Side-chain edits in a minibinder against Swoo_0351

The target is Swoo_0351, a UPF0102 protein from Shewanella woodyi. Its binding site spans helix, strand and loop surfaces, mixing hydrophobic and charged side chains, and includes the end of the chain shown here.

Target sequence: MIDNKHQIPREHGQAGEKLAMNYLAERGLNFVEANVRYKFGEIDLIMKDGKEWIFIEVKYRSKAQYGGALNALSPAQIGRLRRAAEHYIQIHKIDAVCRFDLIAIDASQIHWLPNAF

The starting minibinder has 85 residues: GVDVGELERLAARISRYAQPVARINVRVALREVKRLSADPGSTSAERSDALRAFIYVAGNVPRNSGSPEALRIYLQIKALAERAM

Predicted structure:
Amino acid sequence: MIDNKHQIPREHGQAGEKLAMNYLAERGLNFVEANVRYKFGEIDLIMKDGKEWIFIEVKYRSKAQYGGALNALSPAQIGRLRRAAEHYIQIHKIDAVCRFDLIAIDASQIHWLPNAF
Amino acid sequence: GVDVGELERLAARISRYAQPVARINVRVALREVKRLSADPGSTSAERSDALRAFIYVAGNVPRNSGSPEALRIYLQIKALAERAM
């Protein structure tokens, strides 16, 4: 079956990324792409706010403990996202301000941390 | 107006401490400051907004690097830009 709809990529299939996309879209951000994967890194979600490009890490917190959203990210995860974003910017010739946001999802709510790193 | 030449020299210096995306942001924000500075039709509000945006992206450099040198350069950028606002 060939799927021509603008679906979230099936290989990732994460409910968390769909929730994050919908949450941010309701708040005025425009969807660009999801689940961009390279050998050296990946980007869960890409949105735009006006001209600004936003590369988003989505973390599903299975342990409902304290700690900020940054406690959900390792330096290795941050590094992979940065490398992927750098490549994405290059191949798409993006010439605009970019930022990195974190969406942390726990059982009860979504936490959006703009400009997290 | 702002001393664009000095701002440009400081931007080049701080960019040496920046992650690649931060370098892009500094470059893009500086370009807007320069464009508006050279535009006789620009308003004071437009120039101030561009300087604030530049201060913001420049401040991310020491925040992300932790470099005392980047912080010192950032403070020079902030002082220079704020005098022009």

The binder meets the target mainly through its second helix, with help from its third. All structures and effects on binding described here are computed rather than measured. Each variant is made from, and compared with, the working design, meaning the best one so far.

Problem. Is changing valine 28 to methionine predicted to weaken or strengthen binding?

Solution. It greatly weakens predicted binding. Val28, in the second helix, rests against target Ala96 and Val97, whereas the variant has no reliable bound arrangement. The longer side chain may not fit against this loop.

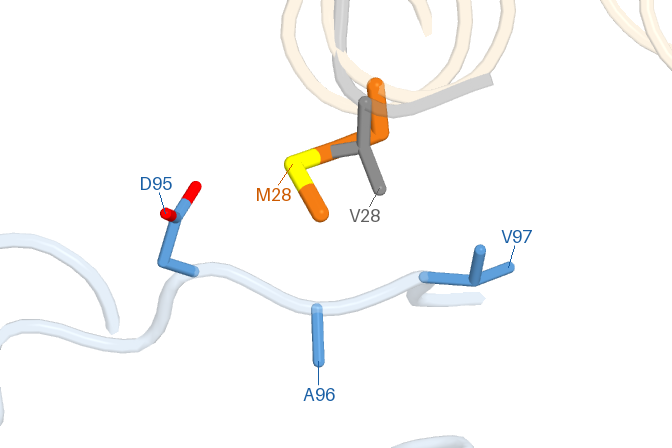
Valine 28 (gray, old) to methionine (orange, new), with target Asp95, Ala96 and Val97 (blue). These views use one predicted model apiece and draw its polar contacts as dashes; some don't hold up in repeat predictions, and the text doesn't count them.

Problem. If alanine 22 to aspartate goes into the binder, is the modelled complex more or less stable?

Solution. Much more stable in the model, so the edit is kept. Ala22, in the second helix, has no lasting partner, but aspartate forms a salt bridge with target Arg82. Contacts also appear elsewhere, including a hydrogen bond from binder Arg63 to the backbone of target Phe117.

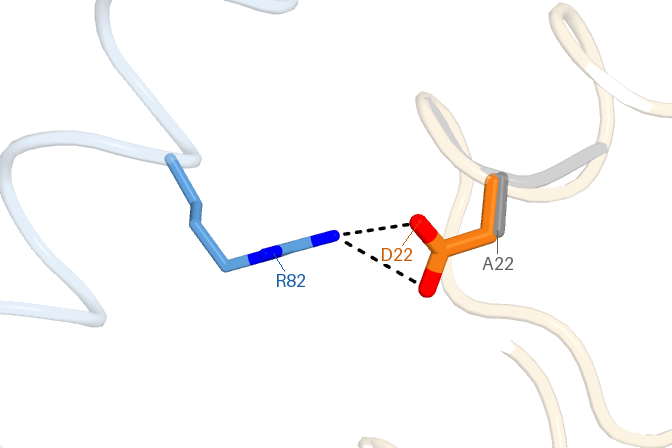
Alanine 22 to aspartate, with target Arg82.

Problem. Are glutamine 19 to tryptophan and arginine 31 to lysine together tolerated without loss of predicted affinity?

Solution. No, predicted affinity falls sharply. Gln19, in a loop, hydrogen-bonds to target Arg82, and Arg31 pairs with target Asp95. The variant cannot be placed with confidence. Tryptophan's bulk or lysine's more limited hydrogen bonding could be responsible.

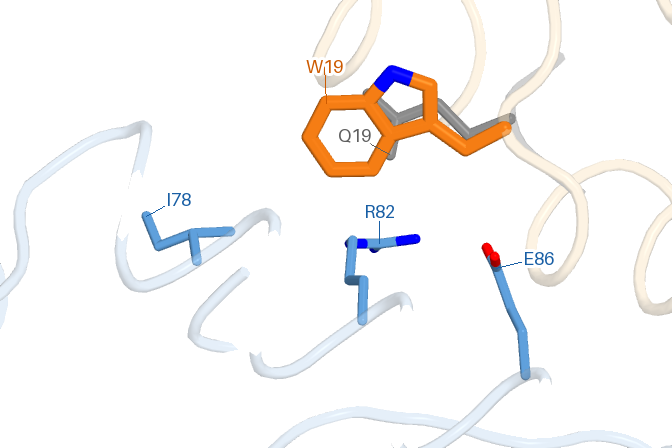
Glutamine 19 to tryptophan, with target Ile78, Arg82 and Glu86.

Problem. Are proline 20 to leucine and valine 21 to leucine expected to make this a weaker binder?

Solution. Yes, it is expected to be far weaker. Early in the second helix, Pro20 touches target Glu86, while Val21 nestles against target Ile89 and Phe100. No convincing complex emerges with the leucines, suggesting crowding by one or both.

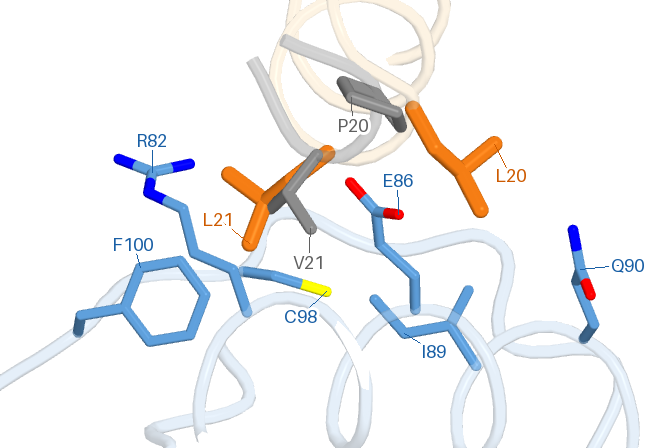
Proline 20 and valine 21 to leucine, with target residues including Glu86, Ile89 and Phe100.

Problem. Do proline 20 to alanine and asparagine 64 to leucine weaken or strengthen computed binding?

Solution. They weaken computed binding severely, leaving the binder's placement uncertain. Pro20 lies against target Glu86, while Asn64, in the third helix, only grazes target Arg82 and Phe117. Losing proline's rigid ring may matter, but this pair does not isolate it.

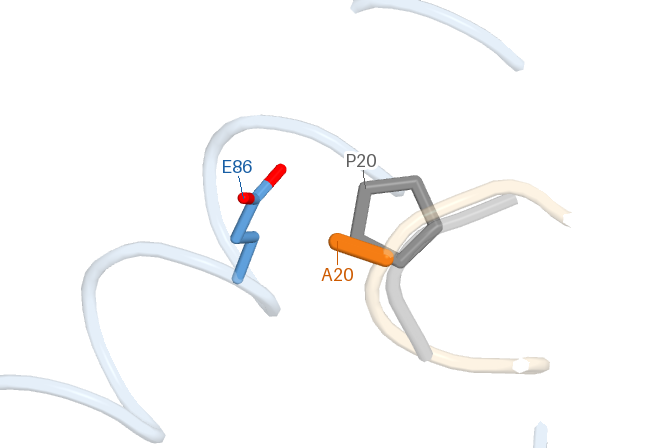
Proline 20 to alanine, with target Glu86.

Problem. With valine 21 changed to isoleucine, is the predicted complex more or less stable?

Solution. It is predicted to be much less stable. Isoleucine retains valine's contacts with target Ile89 and Phe100 and adds Glu86. However, binder Asn60 loses its hydrogen bond to target Asn115, and binder Arg63 leaves target Phe117. The extra carbon may shift the binder enough to loosen its third helix.

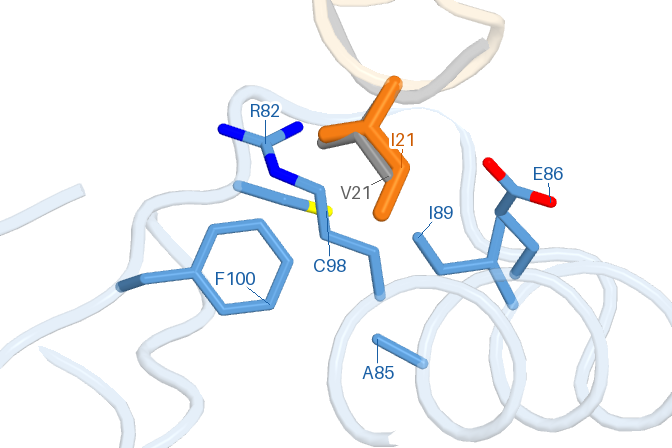
Valine 21 to isoleucine, with target residues including Glu86, Ile89 and Phe100.

Problem. Is phenylalanine 54 to methionine tolerated without loss of computed affinity?

Solution. No, computed affinity drops steeply. Neither side chain at this third-helix position consistently touches the target, and binder Arg31 even gains a hydrogen bond to the backbone of target Asp95. The contacts do not explain the loss; perhaps the ring supports the binder's fold.

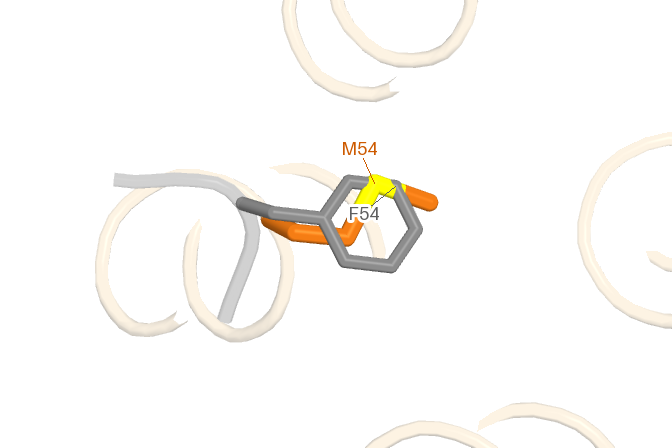
Phenylalanine 54 to methionine, with no target residue near enough to draw.

Problem. Are asparagine 25 to isoleucine and asparagine 64 to glutamine predicted to make this a weaker binder?

Solution. Yes, far weaker by prediction, with no dependable complex. Asn25, in the second helix, sits against target Val97 and Cys98 and hydrogen-bonds to the latter's backbone, while Asn64 is peripheral. Isoleucine's side chain cannot make that bond, a plausible cause, though glutamine may contribute.

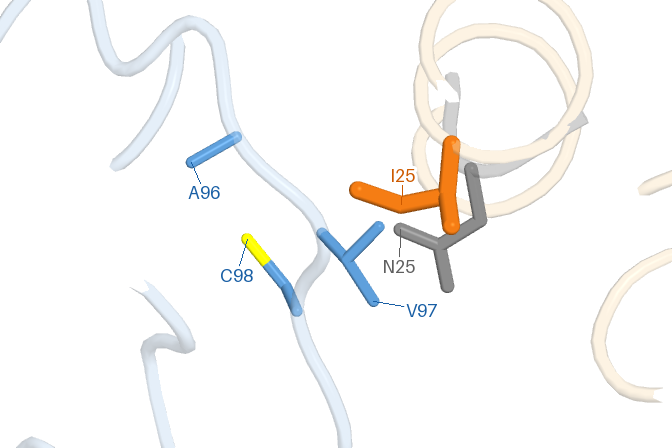
Asparagine 25 to isoleucine, overlaid on the earlier design's pose, with target Ala96, Val97 and Cys98.

Problem. Does tyrosine 56 to arginine weaken or strengthen modelled binding?

Solution. It strengthens modelled binding and joins Asp22 in the working design. Tyr56, in the third helix, touches and hydrogen-bonds to target Asn115. Arginine instead forms a salt bridge with target Glu52, suggesting that a long, positive side chain suits this acidic strand position.

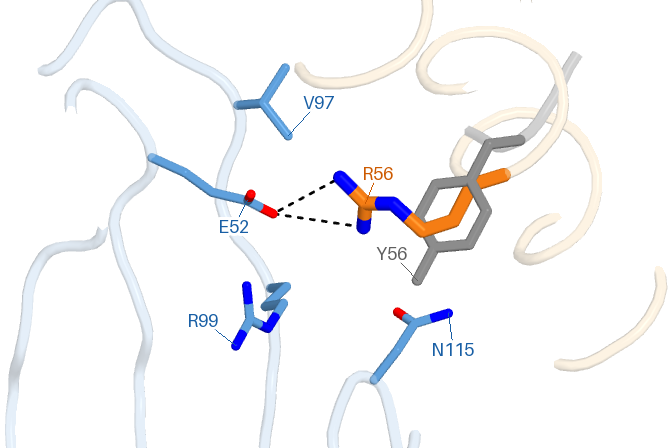
Tyrosine 56 to arginine, with target Glu52, Val97, Arg99 and Asn115.

Problem. If aspartate 22 to asparagine and asparagine 64 to leucine go in together, is the computed complex more or less stable?

Solution. It is computed to be less stable. Leu64 makes fuller contact with target Phe117, but the salt bridge from position 22 to target Arg82 becomes a hydrogen bond, and binder Gln19 loses its own bond to that arginine. The missing charge may outweigh the added packing.

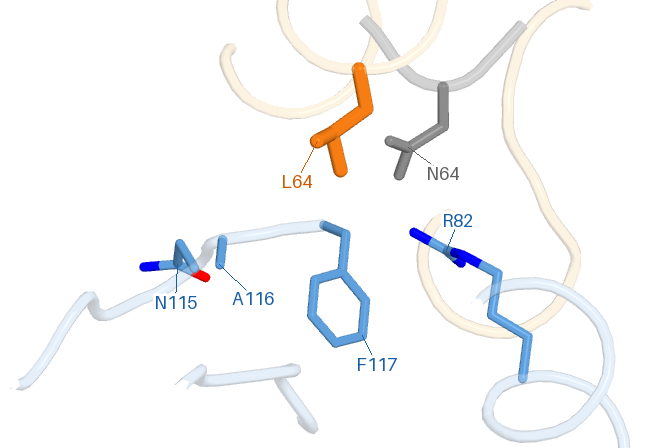
Asparagine 64 to leucine, with target Arg82, Asn115, Ala116 and Phe117.

Problem. Is arginine 31 to leucine tolerated without loss of expected affinity?

Solution. No, the expected loss is large. Arg31, in the second helix, forms a salt bridge with target Asp95, and with leucine the binder finds no clear placement. A shorter, uncharged side chain is probably a poor partner for this loop's carboxylate.

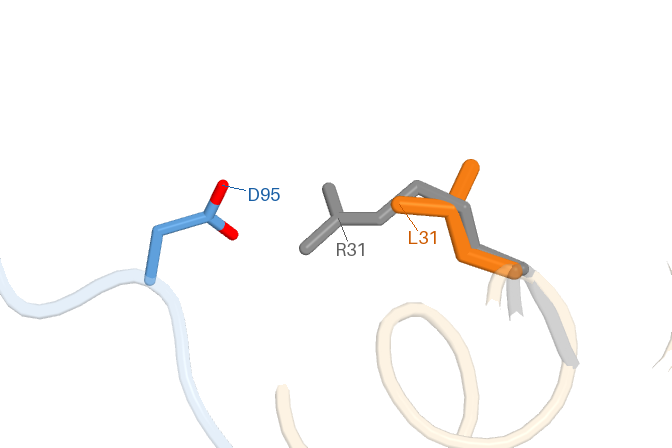
Arginine 31 to leucine, overlaid on the earlier design's pose, with target Asp95.

Problem. Does arginine 63 to glutamate make this a weaker binder in the model?

Solution. Yes, modelled binding is much weaker. From the third helix, Arg63 lies against target Phe117 and hydrogen-bonds to the backbone there and at Asn115. Glutamate cannot donate such bonds and makes no stable contact. Binder Arg56 also loses its salt bridge and Asn60 its hydrogen bond, suggesting that Arg63 anchors this helix.

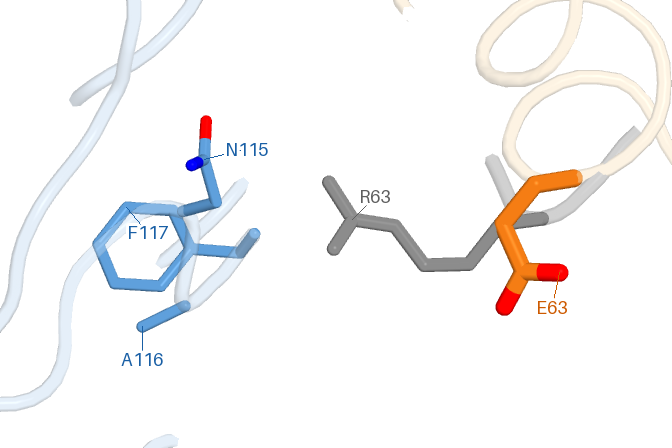
Arginine 63 to glutamate, with target Asn115, Ala116 and Phe117.

Problem. Is aspartate 22 to glutamine expected to weaken or strengthen binding?

Solution. It weakens expected binding. The salt bridge to target Arg82 disappears without replacement, and binder Gln19 again loses its hydrogen bond. Alongside the alanine and asparagine results, this points to negative charge as the useful feature at position 22.

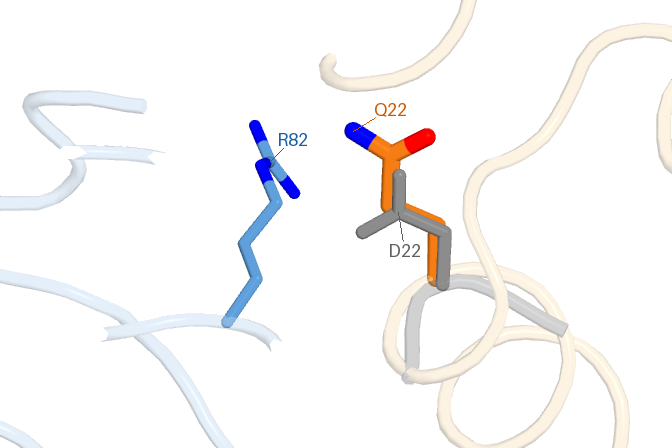
Aspartate 22 to glutamine, with target Arg82.

Problem. With asparagine 25 changed to glutamate, is the modelled complex more or less stable?

Solution. The modelled complex is far less stable and its geometry uncertain. Asparagine's amide bonds to the backbone of target Cys98. Glutamate is longer, charged and lacks a side-chain donor, so it probably cannot meet that strand in the same way.

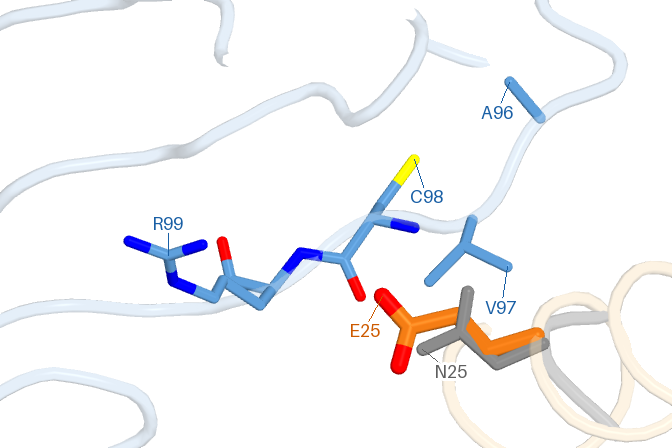
Asparagine 25 to glutamate, overlaid on the earlier design's pose, with target Ala96 through Arg99.

Problem. Are asparagine 25 to leucine and arginine 56 to isoleucine tolerated without loss of predicted affinity?

Solution. No, predicted affinity falls heavily, and no trustworthy complex results. Hydrocarbon side chains can replace neither Asn25's hydrogen bond to target Cys98 nor Arg56's salt bridge to target Glu52. Either loss, or both, could account for this.

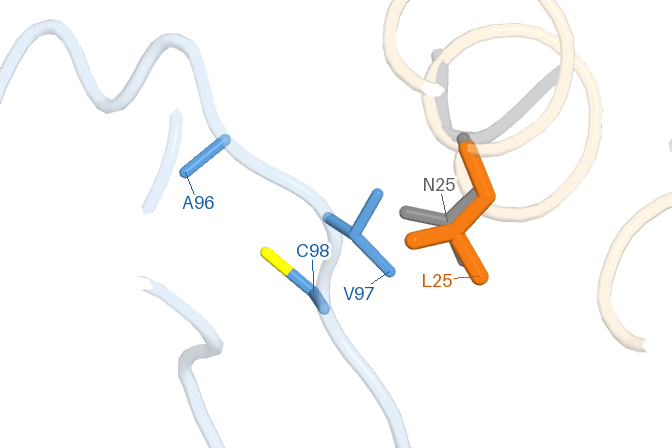
Asparagine 25 to leucine, overlaid on the earlier design's pose, with target Ala96, Val97 and Cys98.

Problem. Are isoleucine 24 to histidine and alanine 53 to valine predicted to make this a weaker binder?

Solution. No, a stronger one is predicted, and both edits enter the working design. In the second helix, Ile24 only brushes target Ile89 and Ala96, whereas histidine packs against Ile89 and hydrogen-bonds to Ala96's backbone. In the third, Val53 reaches target Val97, which alanine does not. Both may help fill out the interface.

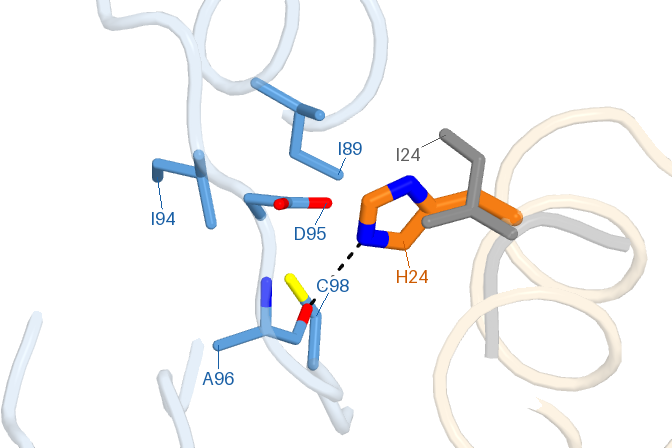
Isoleucine 24 to histidine, with target residues including Ile89 and Ala96.

Problem. Do proline 20 to tyrosine and histidine 24 to leucine weaken or strengthen computed binding?

Solution. Neither; computed binding is about steady, and the working design stands. Tyrosine keeps proline's contact with target Glu86 and adds Ile89 and Gln90. Leucine still touches target Ile89 but gives up the Ala96 bond. Gain and loss may cancel, and proline is evidently replaceable in this combination.

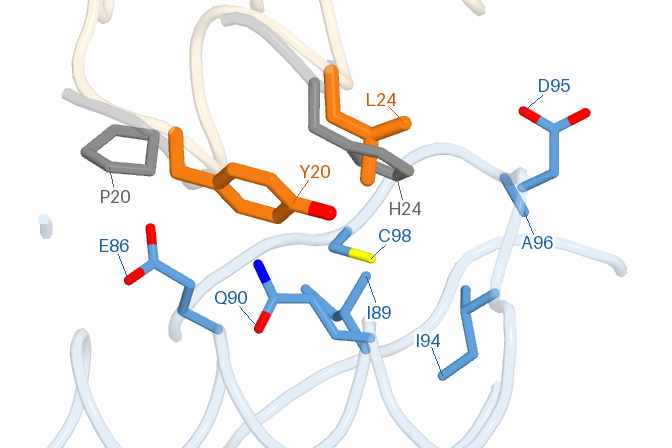
Proline 20 to tyrosine and histidine 24 to leucine, with target residues including Glu86, Ile89, Gln90 and Ala96.

Problem. If valine 53 to methionine goes into the binder, is the predicted complex more or less stable?

Solution. Predicted stability is about equal, so valine stays. Both side chains contact target Val97, suggesting that either hydrophobic shape serves. With methionine, binder Arg56 loses contact with target Asn115 and sits near the similarly charged target Arg99, without evident net cost.

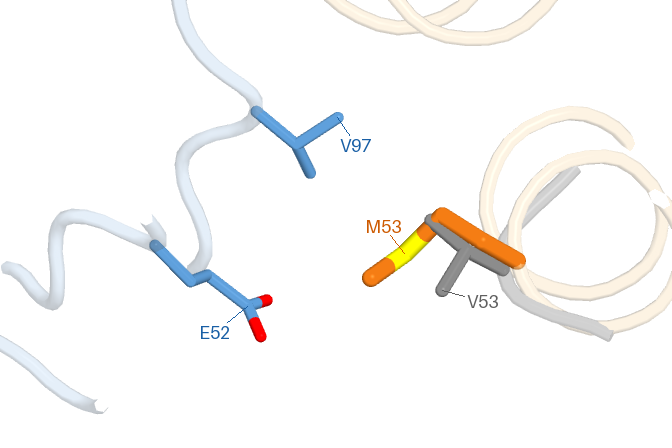
Valine 53 to methionine, with target Glu52 and Val97.

The best design of the series combines alanine 22 to aspartate, isoleucine 24 to histidine, alanine 53 to valine and tyrosine 56 to arginine. It is predicted to bind much better than the start, with a confidently modelled interface.

Final sequence: GVDVGELERLAARISRYAQPVDRHNVRVALREVKRLSADPGSTSAERSDALRVFIRVAGNVPRNSGSPEALRIYLQIKALAERAM

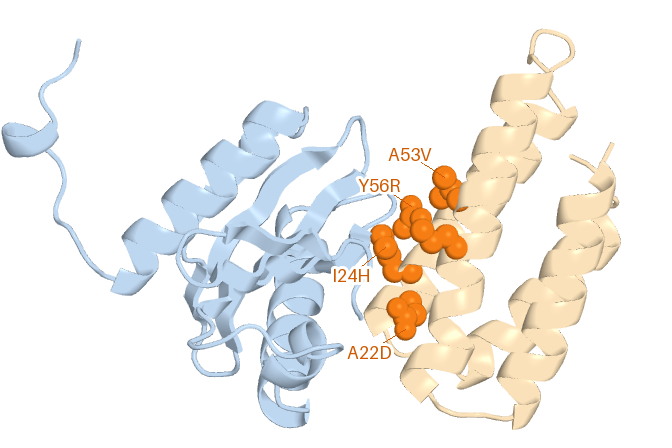
The final complex, with the target pale blue, the binder pale orange and side chains that differ from the start as orange spheres.

Against this target, the predictions favor a closely fitted center surrounded by complementary charges. On the binder's second helix, that means compact Val21 against target Ile89 and Phe100, Val28 against target Ala96 and Val97, and the amide of Asn25 at the backbone of target Cys98. Around these, they favor Asp22 opposite target Arg82, and arginines at 31, 56 and 63 facing target Asp95, Glu52 and the backbone at the chain's end, respectively.

Binder His24 and Val53 are favored as a pair, though both positions show some latitude. The predictions argue against enlarging binder Val21 or Val28, replacing Asn25, neutralizing the salt bridges, making position 63 acidic, or assuming that Phe54 is free to change because it lies away from the target.